A phenylalanine near the N-terminus of the target offers its ring to the binder, which surrounds it with side chains from neighbouring helices. The target is a co-chaperone DjlA N-terminal domain-containing protein from Alteromonadaceae, and the binder is a 94-residue minibinder. Nothing here has been made or tested; structures and outcomes alike are computed.

Target: MLKALKEFLQATLETSSEGELPNVELAATTLLVQLSQSDNQQSNAENAVILRKIKRLFELDDKEAENLFLQAQTQANQAISVFDFTRHVKELDYQLRYQFTEALWKVAYADGVIDPQEEALIRQVSDLIYLSHSDFLKAKMSAQPSA

Starting binder, in which the substitutions are made: SRRARILAEAQALAARIKALIRNPSLLRRFDRYFRRFARSDLTDSQKRYYAFRAGLVLAEVEREINAGHYSEADARELLALIEAMAEAFKRWFN

Here is the predicted structure of the unmutated complex.
Amino acid sequence: MLKALKEFLQATLETSSEGELPNVELAATTLLVQLSQSDNQQSNAENAVILRKIKRLFELDDKEAENLFLQAQTQANQAISVFDFTRHVKELDYQLRYQFTEALWKVAYADGVIDPQEEALIRQVSDLIYLSHSDFLKAKMSAQPSA
Amino acid sequence: SRRARILAEAQALAARIKALIRNPSLLRRFDRYFRRFARSDLTDSQKRYYAFRAGLVLAEVEREINAGHYSEADARELLALIEAMAEAFKRWFN
Repeated sequence: MLKALKEFLQATLETSSEGELPNVELAATTLLVQLSQSDNQQSNAENAVILRKIKRLFELDDKEAENLFLQAQTQANQAISVFDFTRHVKELDYQLRYQFTEALWKVAYADGVIDPQEEALIRQVSDLIYLSHSDFLKAKMSAQPSA
Repeated sequence: SRRARILAEAQALAARIKALIRNPSLLRRFDRYFRRFARSDLTDSQKRYYAFRAGLVLAEVEREINAGHYSEADARELLALIEAMAEAFKRWFN
């Protein structure tokens, strides 16, 4: 490995040894997976929405999106609380935080009916990432299925 | 400013690197992570993460160069550009 490249990579790991390097893509995707698991049943419809949304949000191809989704599944299965991941997502710019909240609503609407516990979870996440209440509602309305 | 000049240098290096990477998956990943590093609305912690990810892609490009996937001239140029990019990343964070 080139000397300058090795030095940069090693120094970066030493500076951020415990995870100061946020994997924002993984944290956001893990939150989407946790929402889909909130009713103890993760459907193919919800999975398809998650894959489509992370591709758009993070400009991924199909293989990258699938790999990210699998990593997020593992992390969600090991996680105790949703709040572990919100600290990473709040570092996104506001427009991306809005689009992420819309993605949460799209996952919740994937089977047609939103569970009150899903809405409460989306509200908690939205508050923790500093999205305005008006944009929380706007994202909900934008994500509703067309009649 | 000092950071504006370093970023402009890094962007010029990135354009030249992208013109030479032959593996489409590595090209796409390097472009994605570098564009994120270059965003003005990210924190230093976020920029450090994307610079690190871009650096990992460049390490994979180096491995392909060493495996003989490039002409001698392109290999020499691309290795020099990768080293210059790594130095630019180091200067950005110092």

Problem: Suppose we put isoleucine in place of Gln46 and leucine in place of Lys90. What happens to binding?

Solution: Predicted binding increases, and this mutant becomes the running best. In helix 3, Ile46 gives up a hydrogen bond to the backbone of target Glu91 but still rests against that residue. In helix 4, Leu90 trades a salt bridge with target Glu7 for packing and stays against target Phe8. Nonpolar contact may suit these spots, though this mutant cannot apportion the credit.

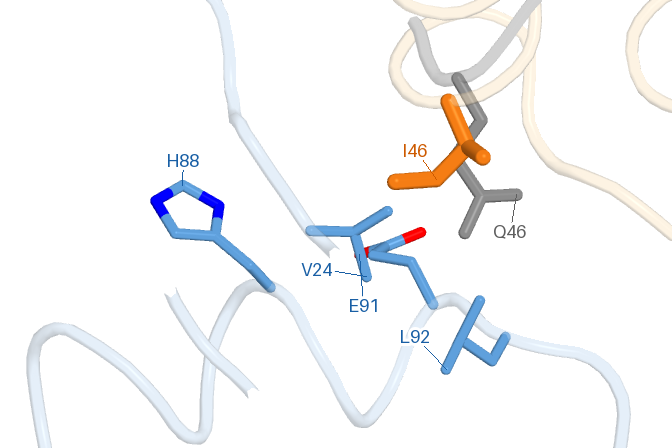
Isoleucine (orange) in place of Gln46 (gray), with target Val24, His88, Glu91 and Leu92 in blue. In every panel, a dashed line is a polar contact in that particular model; the discussion ignores those that don't recur across predictions.

Problem: With methionine in place of Arg48 and tyrosine in place of Glu62, do we keep, gain or lose binding?

Solution: We likely keep it, and the running best stands. Met48 adds target Leu21 to its contact with Thr12. Tyr62 still touches target Leu2 but loses the hydrogen bond to its backbone and the contact with Met1. These helix 3 changes may offset each other.

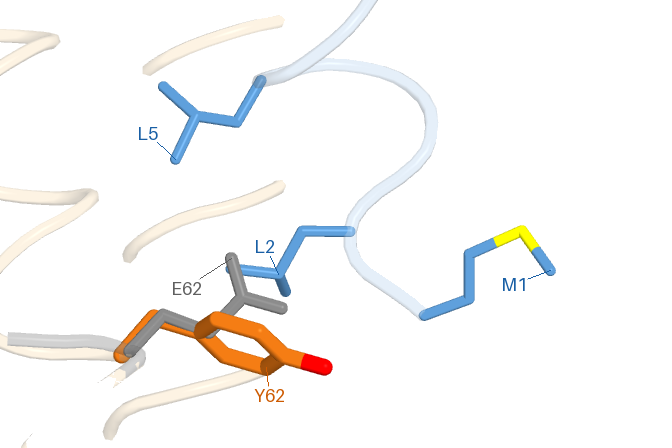
Tyrosine in place of Glu62, with target Met1, Leu2 and Leu5.

Problem: Is phenylalanine in place of Arg36 positive, negative or null for affinity?

Solution: Strongly positive, by prediction, and we carry it forward. The helix 2 arginine forms a salt bridge with target Glu25 and a hydrogen bond to the backbone of Phe58. The ring instead lies against target Phe58 and Glu59, while binder Arg32 takes over the bridge. The design seems to gain aromatic packing without leaving that charge unpaired.

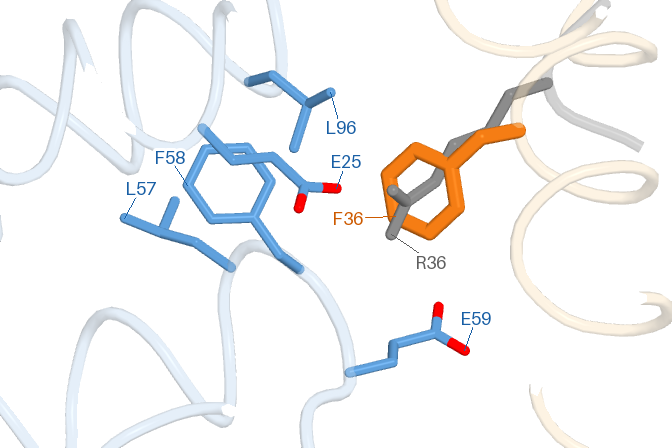
Phenylalanine in place of Arg36, with target Glu25, Phe58 and Glu59.

Problem: What happens with glutamate in place of Phe36 and leucine in place of Phe89?

Solution: Predicted binding falls sharply, so neither is kept. Glu36 finds no stable partner, plausibly because an acid is unwelcome beside target Phe58 and Glu59. Leu89, in helix 4, still meets target Phe8, though its smaller size may also cost something.

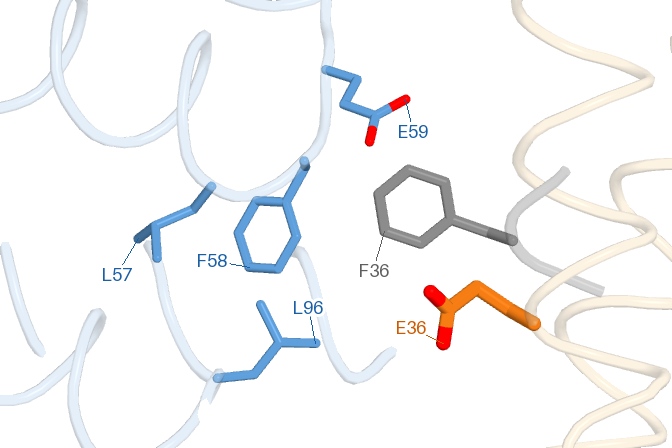
Glutamate in place of Phe36, with target Phe58 and Glu59.

Problem: Should glutamine in place of Arg28, with phenylalanine in place of Ile82, keep, gain or lose binding?

Solution: It is likely to lose binding, and we set it aside. From helix 2, Arg28 forms salt bridges with target Asp61 and Glu64 and a hydrogen bond to the backbone of Glu59; glutamine only grazes them. Position 82 touches target Leu2 either way. Lost charge pairing is a reasonable explanation, but the added bulk could contribute.

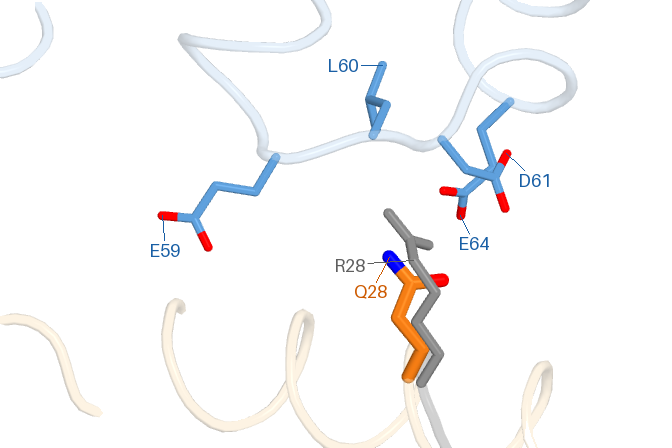
Glutamine in place of Arg28, with target Glu59, Asp61 and Glu64.

Problem: How would you rate glutamine in place of Ile46: positive, negative or null?

Solution: Strongly negative, most likely, so isoleucine stays. In the running best it touches target Val24 and Glu91, whereas glutamine reaches only Glu91, and binder Phe36 loses target Phe58. This lone reversal shows that position 46 matters, probably through hydrophobic packing.

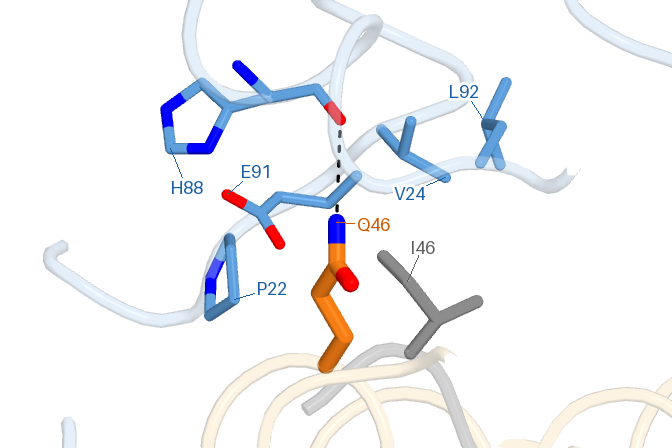
Glutamine in place of Ile46, with target Pro22, Val24 and Glu91.

Problem: We introduce phenylalanine in place of Ala86. What does binding do?

Solution: Predicted binding stays put, and we retain alanine. It already meets target Ala4 and Leu5 from helix 4, and the ring adds target Phe8. More contact with so well covered a residue may have little value.

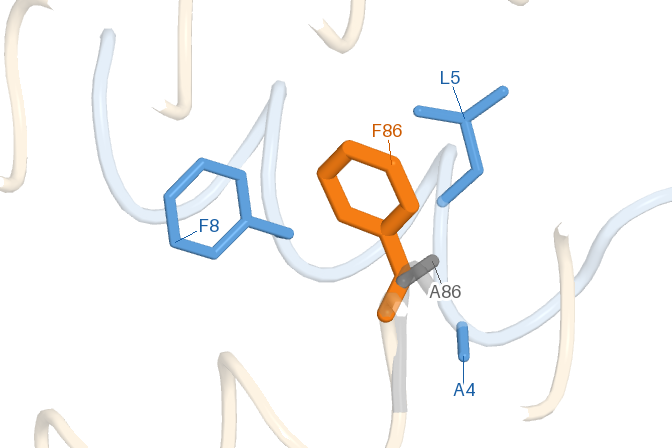
Phenylalanine in place of Ala86, with target Ala4, Leu5 and Phe8.

Problem: Do you expect arginine in place of Ser45 and aspartate in place of Glu83 to keep, gain or lose binding?

Solution: A gain is expected, and both join the running best. Serine hardly reaches the target from helix 3, but arginine lies against target Pro22, hydrogen-bonds to His88 and forms a salt bridge with Glu91, despite the target's nearby Arg87. The shorter Asp83 loses hydrogen bonds to the target backbone from Lys3 to Leu5. The arginine's gains appear to outweigh that loss.

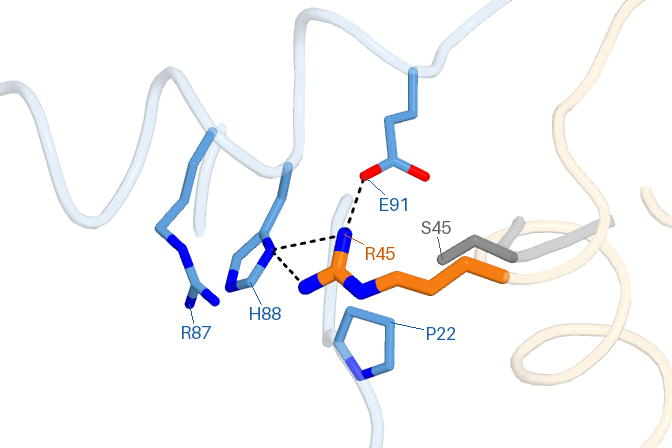
Arginine in place of Ser45, with target Pro22, Arg87, His88 and Glu91.

Problem: Positive, negative or null for affinity: histidine in place of Arg28?

Solution: Null, most likely, and arginine remains. Histidine exchanges the salt bridges with target Asp61 and Glu64 for a hydrogen bond to Glu64. Those bridges therefore look dispensable, which cautions against blaming charge alone for the Gln28 mutant.

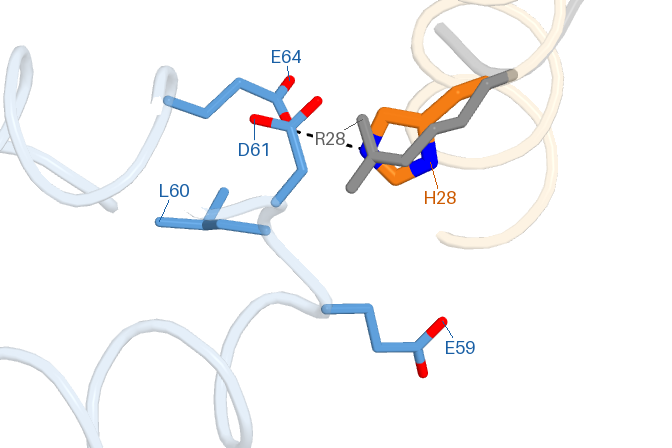
Histidine in place of Arg28, with target Asp61 and Glu64.

Problem: What becomes of binding with lysine in place of Ala59?

Solution: It is predicted to hold steady, so the running best is unchanged. This helix 3 alanine only brushes target Met1 and Leu5, and lysine is similarly loose beside target Leu5 and Leu9. The position seems peripheral.

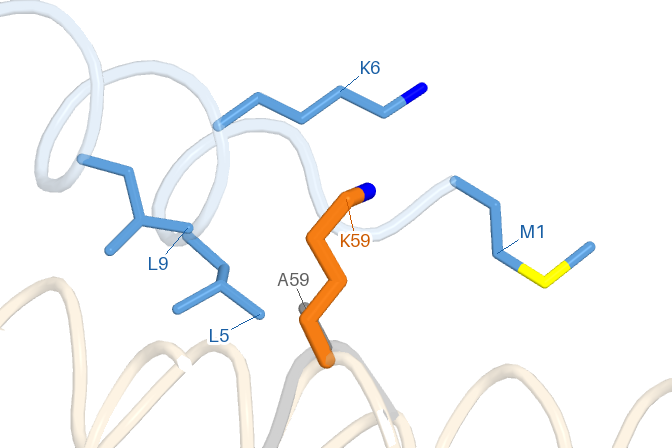
Lysine in place of Ala59, with target Met1, Leu5 and Leu9.

Problem: Does valine in place of Ile82 keep, gain or lose binding?

Solution: It likely keeps it, and is not adopted. Both branched side chains rest on target Leu2, suggesting that isoleucine's extra carbon adds little.

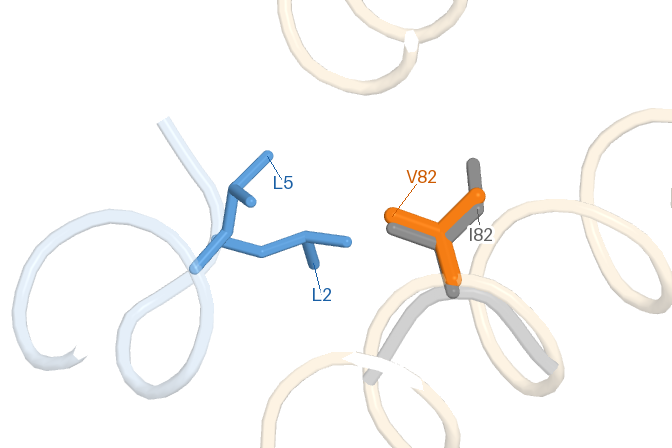
Valine in place of Ile82, with target Leu2 and Leu5.

Problem: How do asparagine in place of Ser40 and valine in place of Ala51 rate for affinity?

Solution: Strongly negative, as modelled, and both are dropped. Loop position 40 loses only a faint contact with target Asp93. Val51, in helix 3, still touches target Phe8, but binder Phe93 no longer does. Valine may crowd the packing around that ring, although the loop change cannot be excluded.

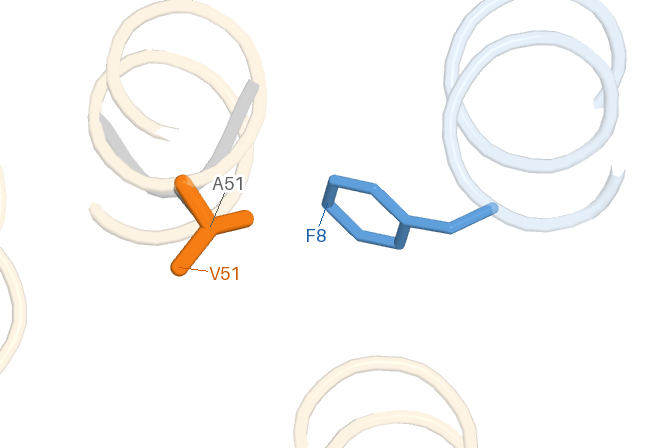
Valine in place of Ala51, with target Phe8.

Problem: Suppose we put lysine in place of Arg45. What happens?

Solution: Predicted binding decreases, so arginine stays. Lysine keeps target Pro22 and remains near the like charge of Arg87, yet loses the bonds to His88 and Glu91. Apparently charge alone is insufficient, and arginine's reach and broad hydrogen-bonding group matter.

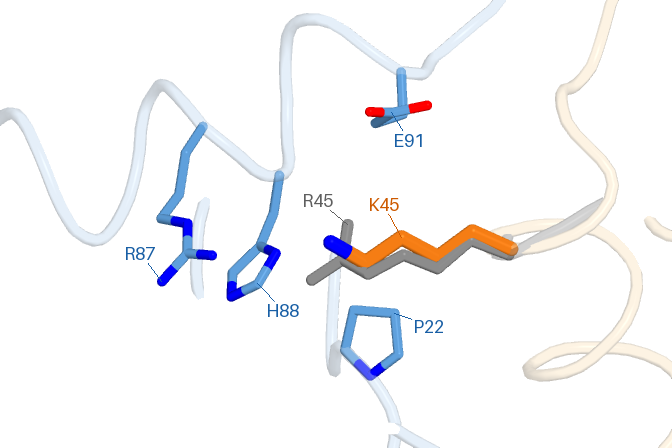
Lysine in place of Arg45, with target Arg87, His88 and Glu91.

Problem: With isoleucine in place of Phe36 and asparagine in place of Leu42, is binding kept, gained or lost?

Solution: A large loss is expected, and neither goes forward. Ile36, though hydrophobic, fails to hold target Phe58 and Glu59. In the loop, Asn42 replaces packing against target Leu92 and Asp93 with a hydrogen bond to the latter's backbone. Either loss of packing could be responsible.

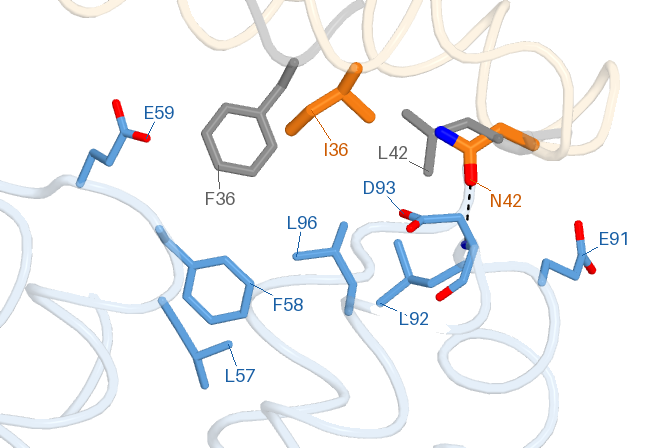
Asparagine in place of Leu42 and isoleucine in place of Phe36, with target Phe58, Glu59, Leu92 and Asp93.

Problem: Would you call glutamate in place of Leu42, with leucine in place of Phe89, positive, negative or null?

Solution: Negative, most likely, and the running best stands. Both positions keep their packing partners, but binder Asp41 now approaches the like charge of target Asp93, and binder Arg28, Arg32 and Arg39 lose salt bridges. Another acid may unsettle this acidic neighbourhood, though Leu89 could share the cost.

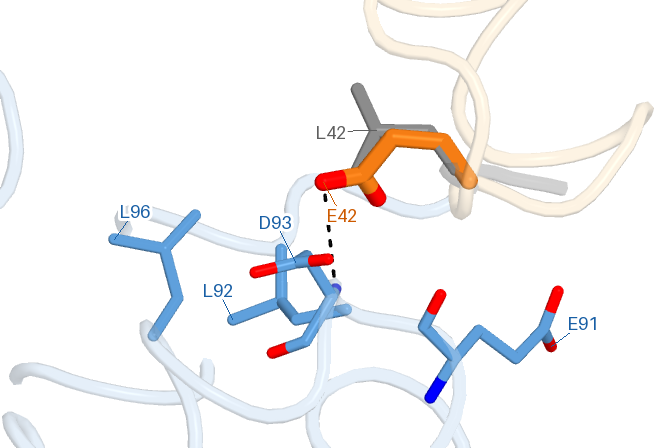
Glutamate in place of Leu42, with target Glu91, Leu92 and Asp93.

The best design overall carries Phe36, Arg45, Ile46, Asp83 and Leu90, and is predicted to bind far better than the start.

Final binder: SRRARILAEAQALAARIKALIRNPSLLRRFDRYFRFFARSDLTDRIKRYYAFRAGLVLAEVEREINAGHYSEADARELLALIDAMAEAFLRWFN

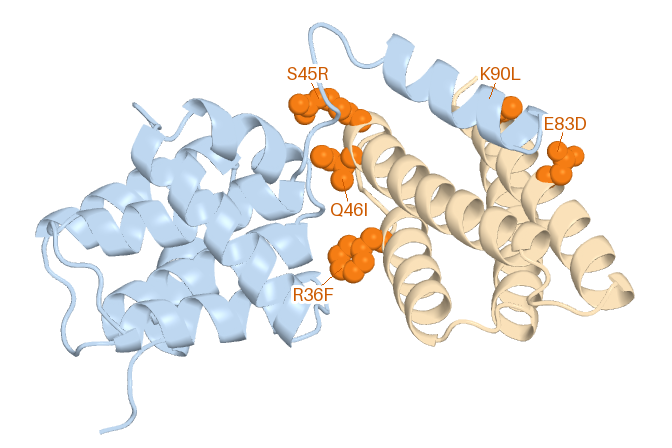
The final complex, with the target pale blue, the binder pale orange and the side chains that differ from the start as orange spheres.

What, then, does this target want? The predictions most clearly favor an aromatic ring at binder position 36 against target Phe58, arginine at 45 for target His88 and Glu91, and hydrophobic isoleucine at 46 beside target Val24. Less certainly, because the evidence comes from paired substitutions, they favor leucine at 42 and a small residue at 51, with binder Phe89, Leu90 and Phe93 completing the cover around target Phe8.

The predictions tolerate histidine at binder position 28, lysine at 59, valine at 82 and phenylalanine at 86. They argue against lysine at 45 and glutamine at 46, and suggest avoiding loss of the ring at 36, polar or acidic side chains at 42, and extra bulk at 51.